Designing an antibody Fv against an RST domain-containing protein

How do you grip a surface that mixes charges with greasy side chains? Charged groups give up water when they are buried and need partners in return, while nonpolar groups need a close fit. That is the problem posed by this mostly helical site on an RST domain-containing protein from the Pentapetalae, a group of flowering plants.

Here is the target: MPFPTLFSAISREVPPCDMKQVHMHYEQFRAKRLSRGDFVKKLRQIVGDTLLRSTLTELQCKVLFSYQISFLV

And here is our starting antibody: VH: EVQLQQSGTVLARPGASVKMSCEASGYDDNDVDIHWVKQRPGQGLEWIGAIDLGDGETSYIQKFKGKAKLTAVTSTTSVYMELSSLTNEDSAVYYCTLQYGGTVTHYWGQGTLVTVSA VL: EIVLTQSPVTLSVTPGDSVSLSCRASRDVSFLLHWFQQTSHESPRLLIKYADVLESGIPSRFSGSGSGTDFTLSINSVETEDFGMYFCQQTQSSLHTFGGGTKLEIK

A model of the two together, with the target as the first chain:
């Protein structure tokens, strides 16, 4: 799951100031000044596990549903 | 260190086509885009479009659809922009930039000057 | 496509003056508005990201503010190396449009 897709999916449910912090930590991760594990930890702290789990499930269901439709066609 | 090296100055006639290159190095995954920006002399920046180096997907601002075409060579770090049906309005410096997905543009090429004259 | 309107087009000042440059978006871009500087013959460089976050290595006399549709770049006590062009860019849309620019010139 690409992180930018996740950020887009959660942005309506997360306050803008919190989303700005998410983007800032992601910039540090891409600059190799923050590990992936530490970034995920900060993401969970800012966004919360409930929203992250529900969003990931929704995104995974969309991918599976699209795959199933393509397979049936 | 990320580096973007662009091809040299182009002199062209109206109606011709030009193809310029941008060679990217020093990045470390496939979640990168190459974006192209036009700047006429003494004027501002115009975003043209982008190409995803991971899957080759392109996007263009409406003004440049049919004017600009972005391609990437499958096994290299080189991206190309072709401008067709050149007019005097296409005379500009064209920059390529590298952007990691979900970040802002941090890396700029040196620019390619295109001059279209009769 | 999101249009960014920068004002003024040209701003003439004396070194030591403090100035503000405006960028207005045609649609809500949240905090996804960034500022670039271009001096002389060089490629643009990033000054401010995400409306108000100073890029590493940029002098603290630069600052940004705003959200949604109205944004401001401020320069406290302009120095001679600050003269040049300033552009805003939005990344809310996948089409990363720029504003038309503001020229900061010596009076």
């Amino acid at each position: 799951m690409p992180f930018p897709t996740l950020f887009s999916a959660i942005s309506r449910e997360v306050p803008p100031c919190d989303m700005k912090q998410v983007h800032m930590h992601y910039e540090q991760f891409r600059a190799k000044r923050l590990s992936r594990g530490d970034f995920v930890k900060k993401l969970r702290q800012i966004v919360g596990d409930t929203l992250l789990r529900s969003t990931l499930t929704e995104l995974q269901c969309k991918v599976l549903f699209s795959y199933q439709i393509s397979f049936l066609v | 260190e990320v580096q973007l090296q662009q091809s040299g100055t182009v002199l062209a006639r109206p109606g011709a086509s030009v193809k310029m290159s941008c060679e990217a190095s020093g990045y470390d995954d496939n979640d990168v885009d190459i974006h192209w920006v036009k700047q006429r002399p003494g004027q501002g920046l115009e975003w043209i479009g982008a190409i995803d180096l991971g899957d080759g997907e392109t996007s263009y601002i409406q003004k440049f659809k049919g004017k600009a075409k972005l391609t990437a060579v499958t096994s290299t770090t080189s991206v190309y922009m072709e401008l067709s049906s050149l007019t005097n309005e296409d005379s500009a410096v064209y920059y390529c930039t590298l952007q990691y997905g979900g970040t802002v543009t941090h890396y700029w090429g040196q620019g390619t000057l295109v001059t279209v004259s009769a | 496509e999101i249009v960014l309107t920068q004002s003024p087009v040209t701003l003439s000042v004396t070194p030591g003056d403090s100035v503000s440059l405006s960028c207005r978006a045609s649609r809500d871009v949240s905090f996804l508005l960034h500022w670039f500087q271009q001096t002389s013959h060089e490629s643009p460089r990033l000054l401010i990201k995400y409306a108000d976050v100073l890029e590493s290595g940029i002098p603290s006399r630069f600052s940004g503010s705003g959200s949604g549709t109205d944004f401001t770049l401020s320069i406290n006590s302009v120095e001679t190396e600050d003269f040049g062009m300033y552009f805003c860019q939005q990344t809310q849309s996948s089409l990363h449009t720029f504003g038309g620019g503001t020229k900061l010139e010596i009076k």

Residues are numbered sequentially along each chain, not by an antibody convention. Every structure and binding effect here is computed, and only experiment could confirm them.

At the start, the heavy chain gathers around target Glu27 and Arg30, while the light chain covers the stretch from target Pro16 to Glu27. Each variant is built on the best design so far, which we call the template, and compared with it.

1. We begin with heavy G56D, in CDR-H2, where the glycine has no lasting contact with the target. This variant is predicted to bind about as tightly as the template, which stays as it is. The aspartate finds no partner either, and a charge left in solvent presumably changes little.

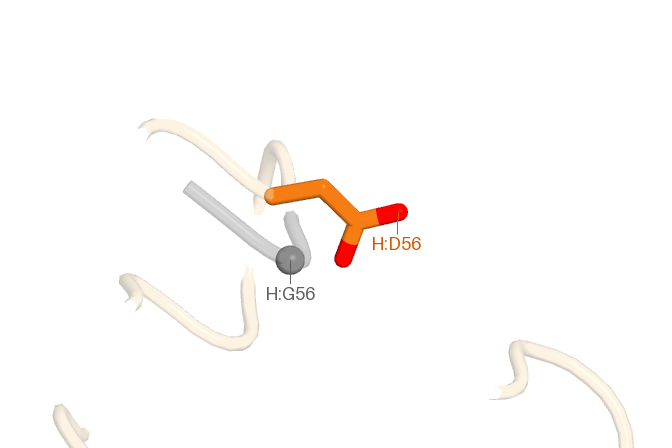
Heavy G56D, with no target residue near enough to draw; in the close-ups, old side chains are gray, new ones orange and target residues blue. Each close-up shows one of several predicted models, with close polar atoms joined by dashes; the description keeps to bonds found in a majority of the models.

2. Next is heavy T105I, in CDR-H3, where the threonine also lacks a steady contact. Applied to the template, this mutation is predicted to favor binding, and we carry it forward. The isoleucine lies against target Glu27, and a backbone hydrogen bond appears between heavy Gly101 and target Arg30. Glutamate has a hydrocarbon stem below its charge, so the larger nonpolar side chain may rest there and help seat the loop.

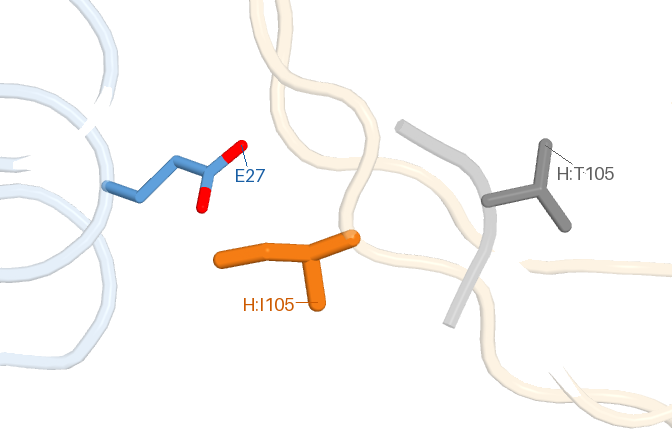
Heavy T105I beside target Glu27, with the old binder laid onto the new pose.

3. Light F31K replaces a CDR-L1 phenylalanine that rests against target Pro16, Met19, Lys20 and His23. In this variant, the antibody's modelled hold is far weaker, so we keep the template. No reliable bound arrangement emerges, leaving no new contacts to read. Plausibly, this patch needs a broad nonpolar ring, and a positive charge is unwelcome beside target Lys20.

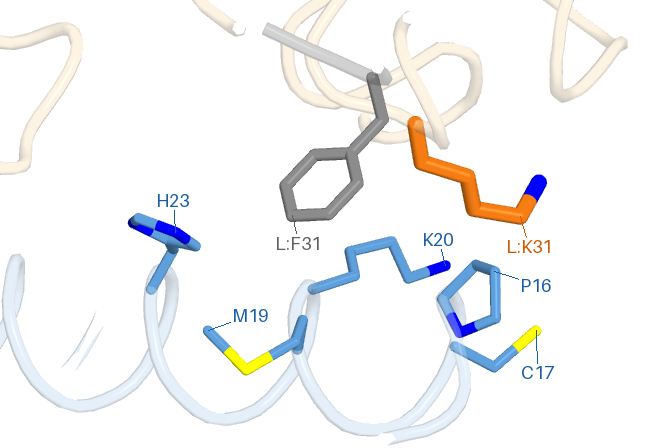
Light F31K with target Pro16, Cys17, Met19, Lys20 and His23.

4. Heavy D28S+D31Y changes two aspartates in CDR-H1. Heavy Asp28 forms a salt bridge with target Lys32, while heavy Asp31 lies against target Arg30, making a salt bridge and a backbone hydrogen bond. The variant is predicted to bind more tightly and becomes the template. The serine only grazes target Arg30 and Lys32, but the tyrosine keeps the backbone bond and leans on both Arg30 and target Pro4. Aromatic contact may be worth more than exposed salt bridges here, though we cannot divide the credit between the mutations.

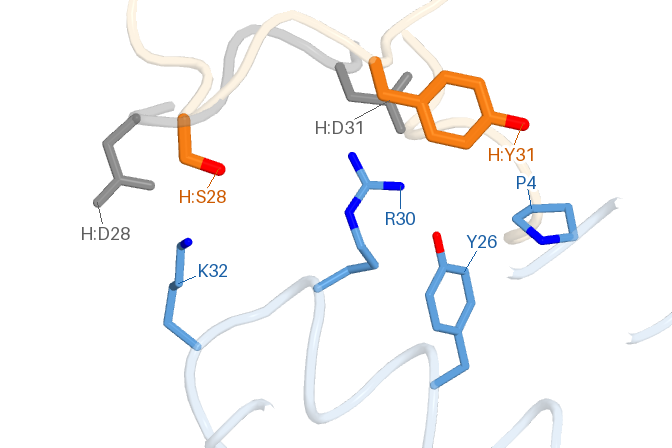
Heavy D28S+D31Y with target Pro4, Tyr26, Arg30 and Lys32.

5. Now take heavy V104T, in CDR-H3, where the valine makes a backbone hydrogen bond to target Glu27. Think of this as a predicted upgrade to binding, and it joins the template. The threonine keeps that bond and adds another to the same glutamate. It has nearly the shape of valine, so it probably offers the carboxylate a hydroxyl without disturbing the loop.

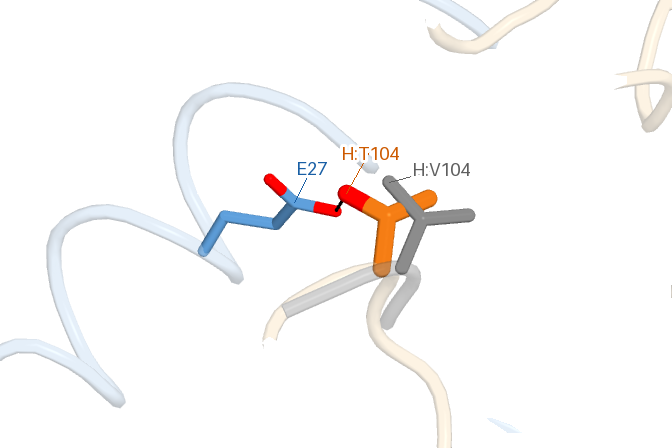
Heavy V104T beside target Glu27.

6. We return to heavy G56D on the updated template, where the glycine still has no regular partner on the target. Taken alone, the mutation is expected to leave binding about as it is, and we do not adopt it. Once again, the aspartate appears to sit outside the interface.

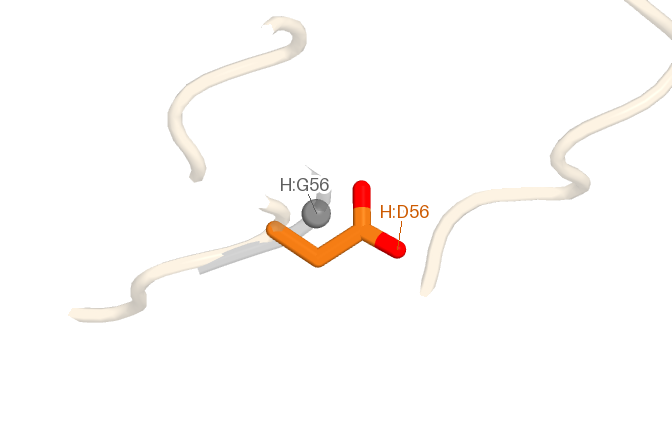
Heavy G56D, with no target residue close enough to be shown.

7. Heavy G101I alters the CDR-H3 glycine that makes a backbone hydrogen bond to target Arg30. Applied to the template, it favors binding in the model, and we keep it. The isoleucine makes the same bond and nothing new, so the contacts do not explain the gain. One possibility is that replacing a flexible glycine steadies the loop in its bound shape.

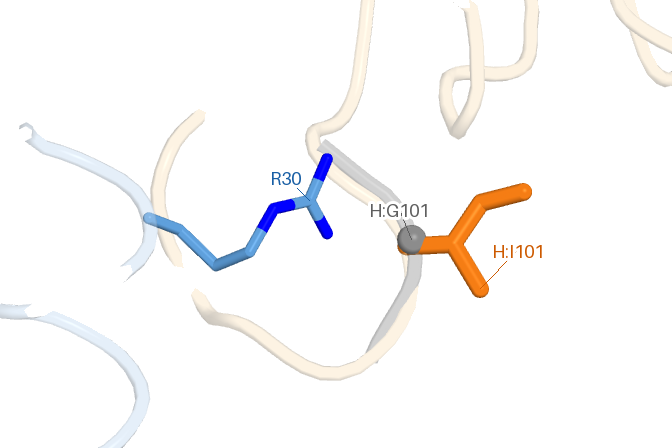
Heavy G101I beside target Arg30.

8. Heavy T103R changes a CDR-H3 threonine nestled against target Tyr26, Glu27 and Arg30. Here the computed hold on the target is much weaker, and the template stands. The model cannot place this antibody with any certainty. Although arginine could in principle pair with target Glu27, it is probably too long for this niche and would bring like charge toward target Arg30.

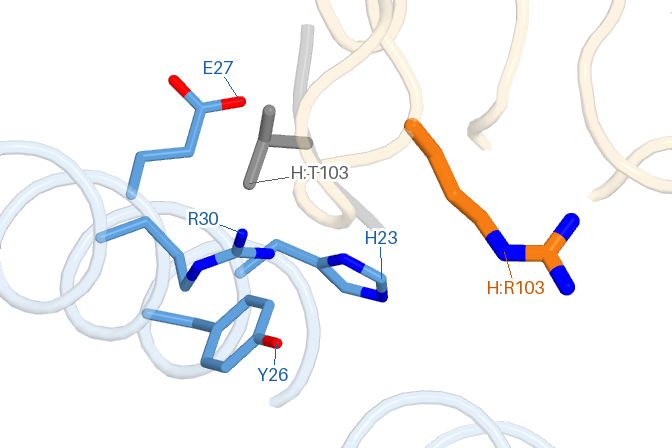
Heavy T103R laid onto the earlier design's pose, with target His23, Tyr26, Glu27 and Arg30.

9. Heavy G102Q+T104S stays in CDR-H3. The glycine just brushes target Pro4, His23 and Tyr26, and the threonine is hydrogen bonded to target Glu27. This variant is expected to bind far less tightly, and we set it aside. The serine preserves the bonds to Glu27. The glutamine contacts Pro4 and His23, with a hydrogen bond to target Ser8 and a backbone bond to His23. Heavy Ser28 also gains a hydrogen bond to target Lys32, and heavy Ile101 reaches Pro4. But Ile101 loses its backbone bond to target Arg30, and heavy Tyr31 no longer rests on Pro4 or Arg30. That rearrangement may be the cost, though this variant cannot tell us which mutation is responsible.

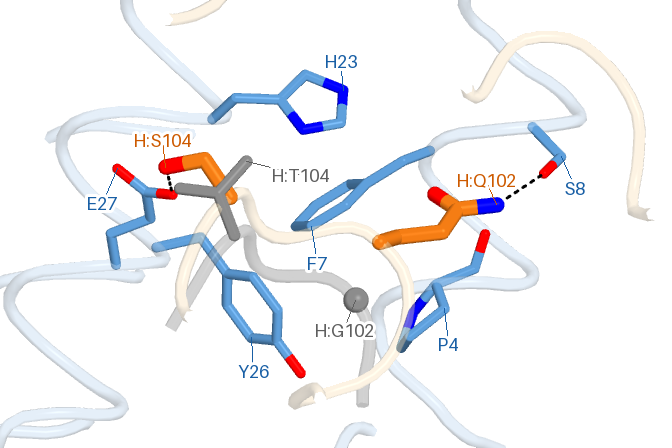
Heavy G102Q+T104S with target Pro4, Phe7, Ser8, His23, Tyr26 and Glu27.

10. Light V53F enlarges a CDR-L2 valine that touches target Met24. Think of it as neutral for predicted binding, so the valine stays. The ring keeps Met24 and also reaches target Lys20. Perhaps this spot is open enough that extra bulk neither clashes nor buries much useful surface.

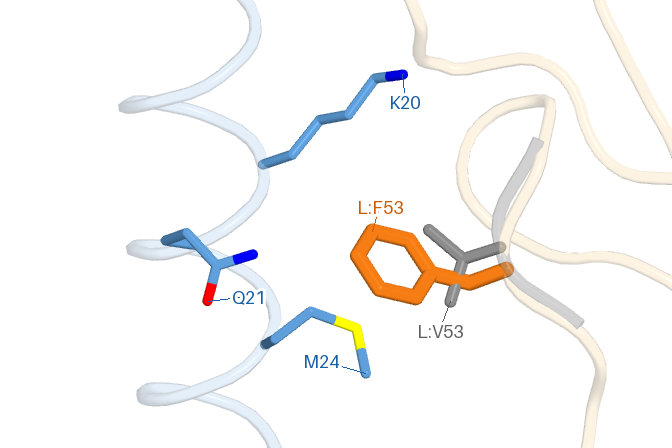
Light V53F with target Lys20, Gln21 and Met24.

11. Light F31H puts a different ring in place of the phenylalanine on target Pro16, Met19, Lys20 and His23. This variant is predicted to bind less tightly than the template, and we leave it behind. The histidine still meets Met19 and Lys20 and makes a hydrogen bond to His23, but it loses Pro16. Together with the lysine result, this suggests that nonpolar coverage matters more here than a polar partner.

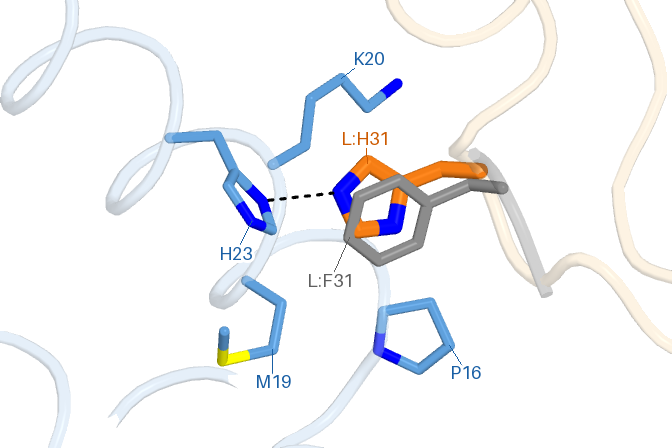
Light F31H with target Pro16, Met19, Lys20 and His23.

12. Heavy Y100W swaps the CDR-H3 tyrosine that lies against target Arg30. Applied to the template, it is predicted to disfavor binding strongly, so the tyrosine remains. Tryptophan still touches Arg30, but heavy Tyr31 and Ile101 both lose their backbone bonds to that residue. The bigger ring likely upsets a closely fitted arrangement around the arginine.

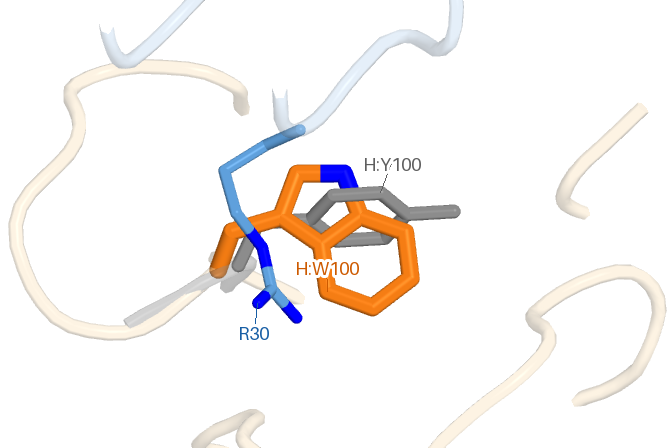
Heavy Y100W beside target Arg30.

13. Heavy G102K is a single mutation at the glycine that skims target Pro4, His23 and Tyr26. The modelled grip of this variant is far weaker, and the template is unchanged. The lysine lies against His23 and makes a backbone hydrogen bond with it. As in the glutamine variant, heavy Ile101 picks up Pro4 and loses its bond to target Arg30, while heavy Tyr31 loses Pro4. A side chain here seems to push the loop out of position.

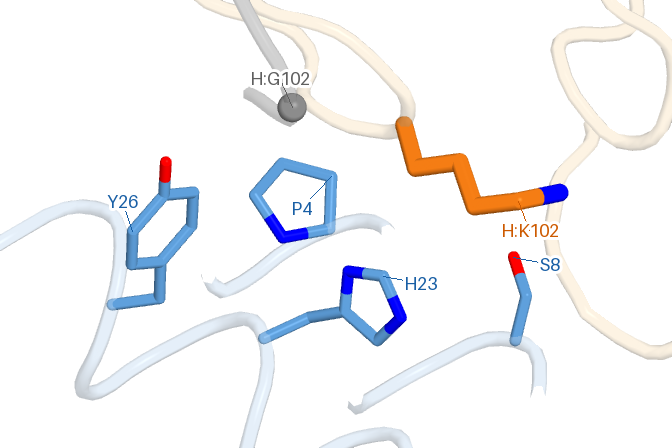
Heavy G102K with target Pro4, Ser8, His23 and Tyr26.

14. Heavy G102F puts an aromatic ring at that same lightly touching glycine. The prediction is much looser binding, and we keep the glycine. The ring contacts target Pro4, Phe7, His23 and Tyr26, and light Tyr50 gains a backbone bond to target Lys20. Yet heavy Ile101 again trades its bond to target Arg30 for contact with Pro4, and heavy Tyr31 slips off both residues. Polar, charged and aromatic replacements share much of this pattern, which suggests that the loop needs glycine's small size or backbone freedom.

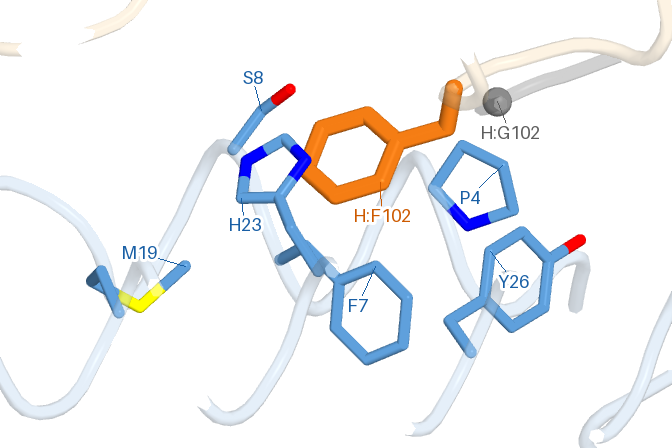
Heavy G102F with target Pro4, Phe7, Ser8, Met19, His23 and Tyr26.

15. Heavy Y100R returns to the tyrosine resting on target Arg30. Think of this as a large predicted downgrade, which we do not carry forward. The new arginine still touches Arg30, but it brings two positive charges close together. Repulsion is a likely contributor, and the tryptophan result suggests that tyrosine's particular fit matters too.

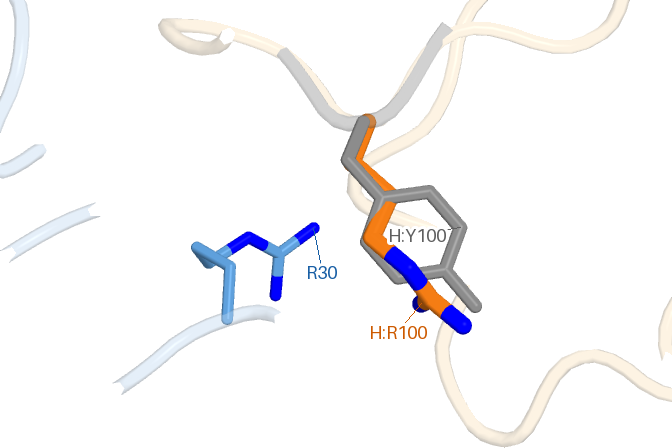
Heavy Y100R beside target Arg30.

16. Light V53I adds one carbon to the valine on target Met24. Taken alone, this variant is expected to bind about as tightly as the template, which we retain. Isoleucine makes the same contact, so the position appears to tolerate nonpolar side chains of several sizes.

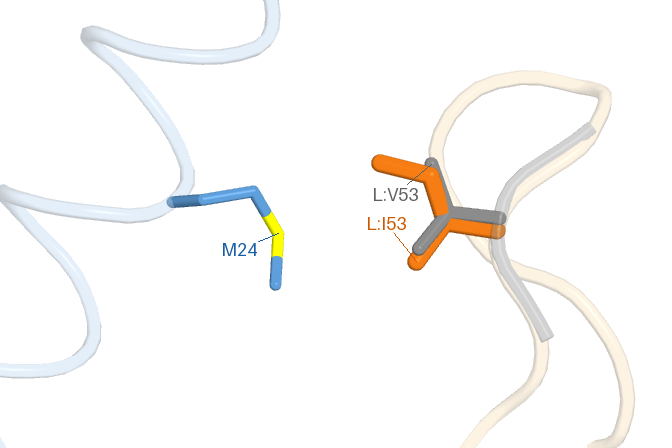
Light V53I beside target Met24.

17. Light L32I changes the branching of a CDR-L1 leucine that only grazes target His23. Applied to the template, it is computed to be neutral for binding, and the leucine stays. The isoleucine touches His23 just as lightly, while light Val53 gains contact with target Lys20. Both contacts are probably too peripheral to matter much.

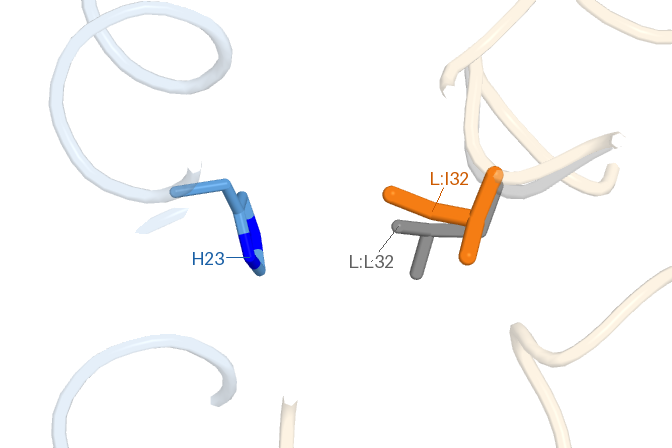
Light L32I beside target His23.

Our best design is therefore the template from variant 7, carrying heavy D28S+D31Y+G101I+V104T+T105I and the original light chain. It is predicted to bind far more tightly than the starting antibody, with a confidently modelled interface.

Here is its sequence: VH: EVQLQQSGTVLARPGASVKMSCEASGYSDNYVDIHWVKQRPGQGLEWIGAIDLGDGETSYIQKFKGKAKLTAVTSTTSVYMELSSLTNEDSAVYYCTLQYIGTTIHYWGQGTLVTVSA VL: EIVLTQSPVTLSVTPGDSVSLSCRASRDVSFLLHWFQQTSHESPRLLIKYADVLESGIPSRFSGSGSGTDFTLSINSVETEDFGMYFCQQTQSSLHTFGGGTKLEIK

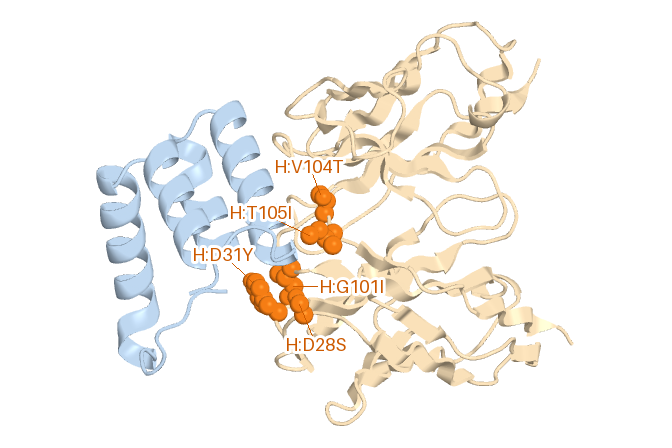
The final complex, with the target in pale blue, the antibody in pale orange and the side chains that differ from the start as orange spheres.

So what does this target want? The predictions favor surrounding target Arg30 with the rings of heavy Tyr31 and Tyr100, a salt bridge from heavy Asp29, and backbone bonds involving heavy Tyr31 and Ile101. In the final model, that Tyr31 also reaches target Pro2, Pro4 and Val73. Around target Glu27, they favor a compact threonine at heavy 103, a hydroxyl at heavy 104 and a nonpolar side chain at heavy 105. Light Tyr50 adds a hydrogen bond to this glutamate and light Lys49 a salt bridge, though neither was varied.

Further along the site, the predictions favor phenylalanine at light 31, covering target Pro16, Met19, Lys20 and His23, while the untested light Asp52 pairs with Lys20. Heavy 56, light 32 and light 53 appear indifferent to the mutations tried. What the predictions disfavor is a polar or charged residue at light 31, arginine at heavy 100 or 103, a larger ring at heavy 100, and bulk in place of heavy Gly102. Above all, they argue against gaining new contacts at the expense of the network around target Arg30.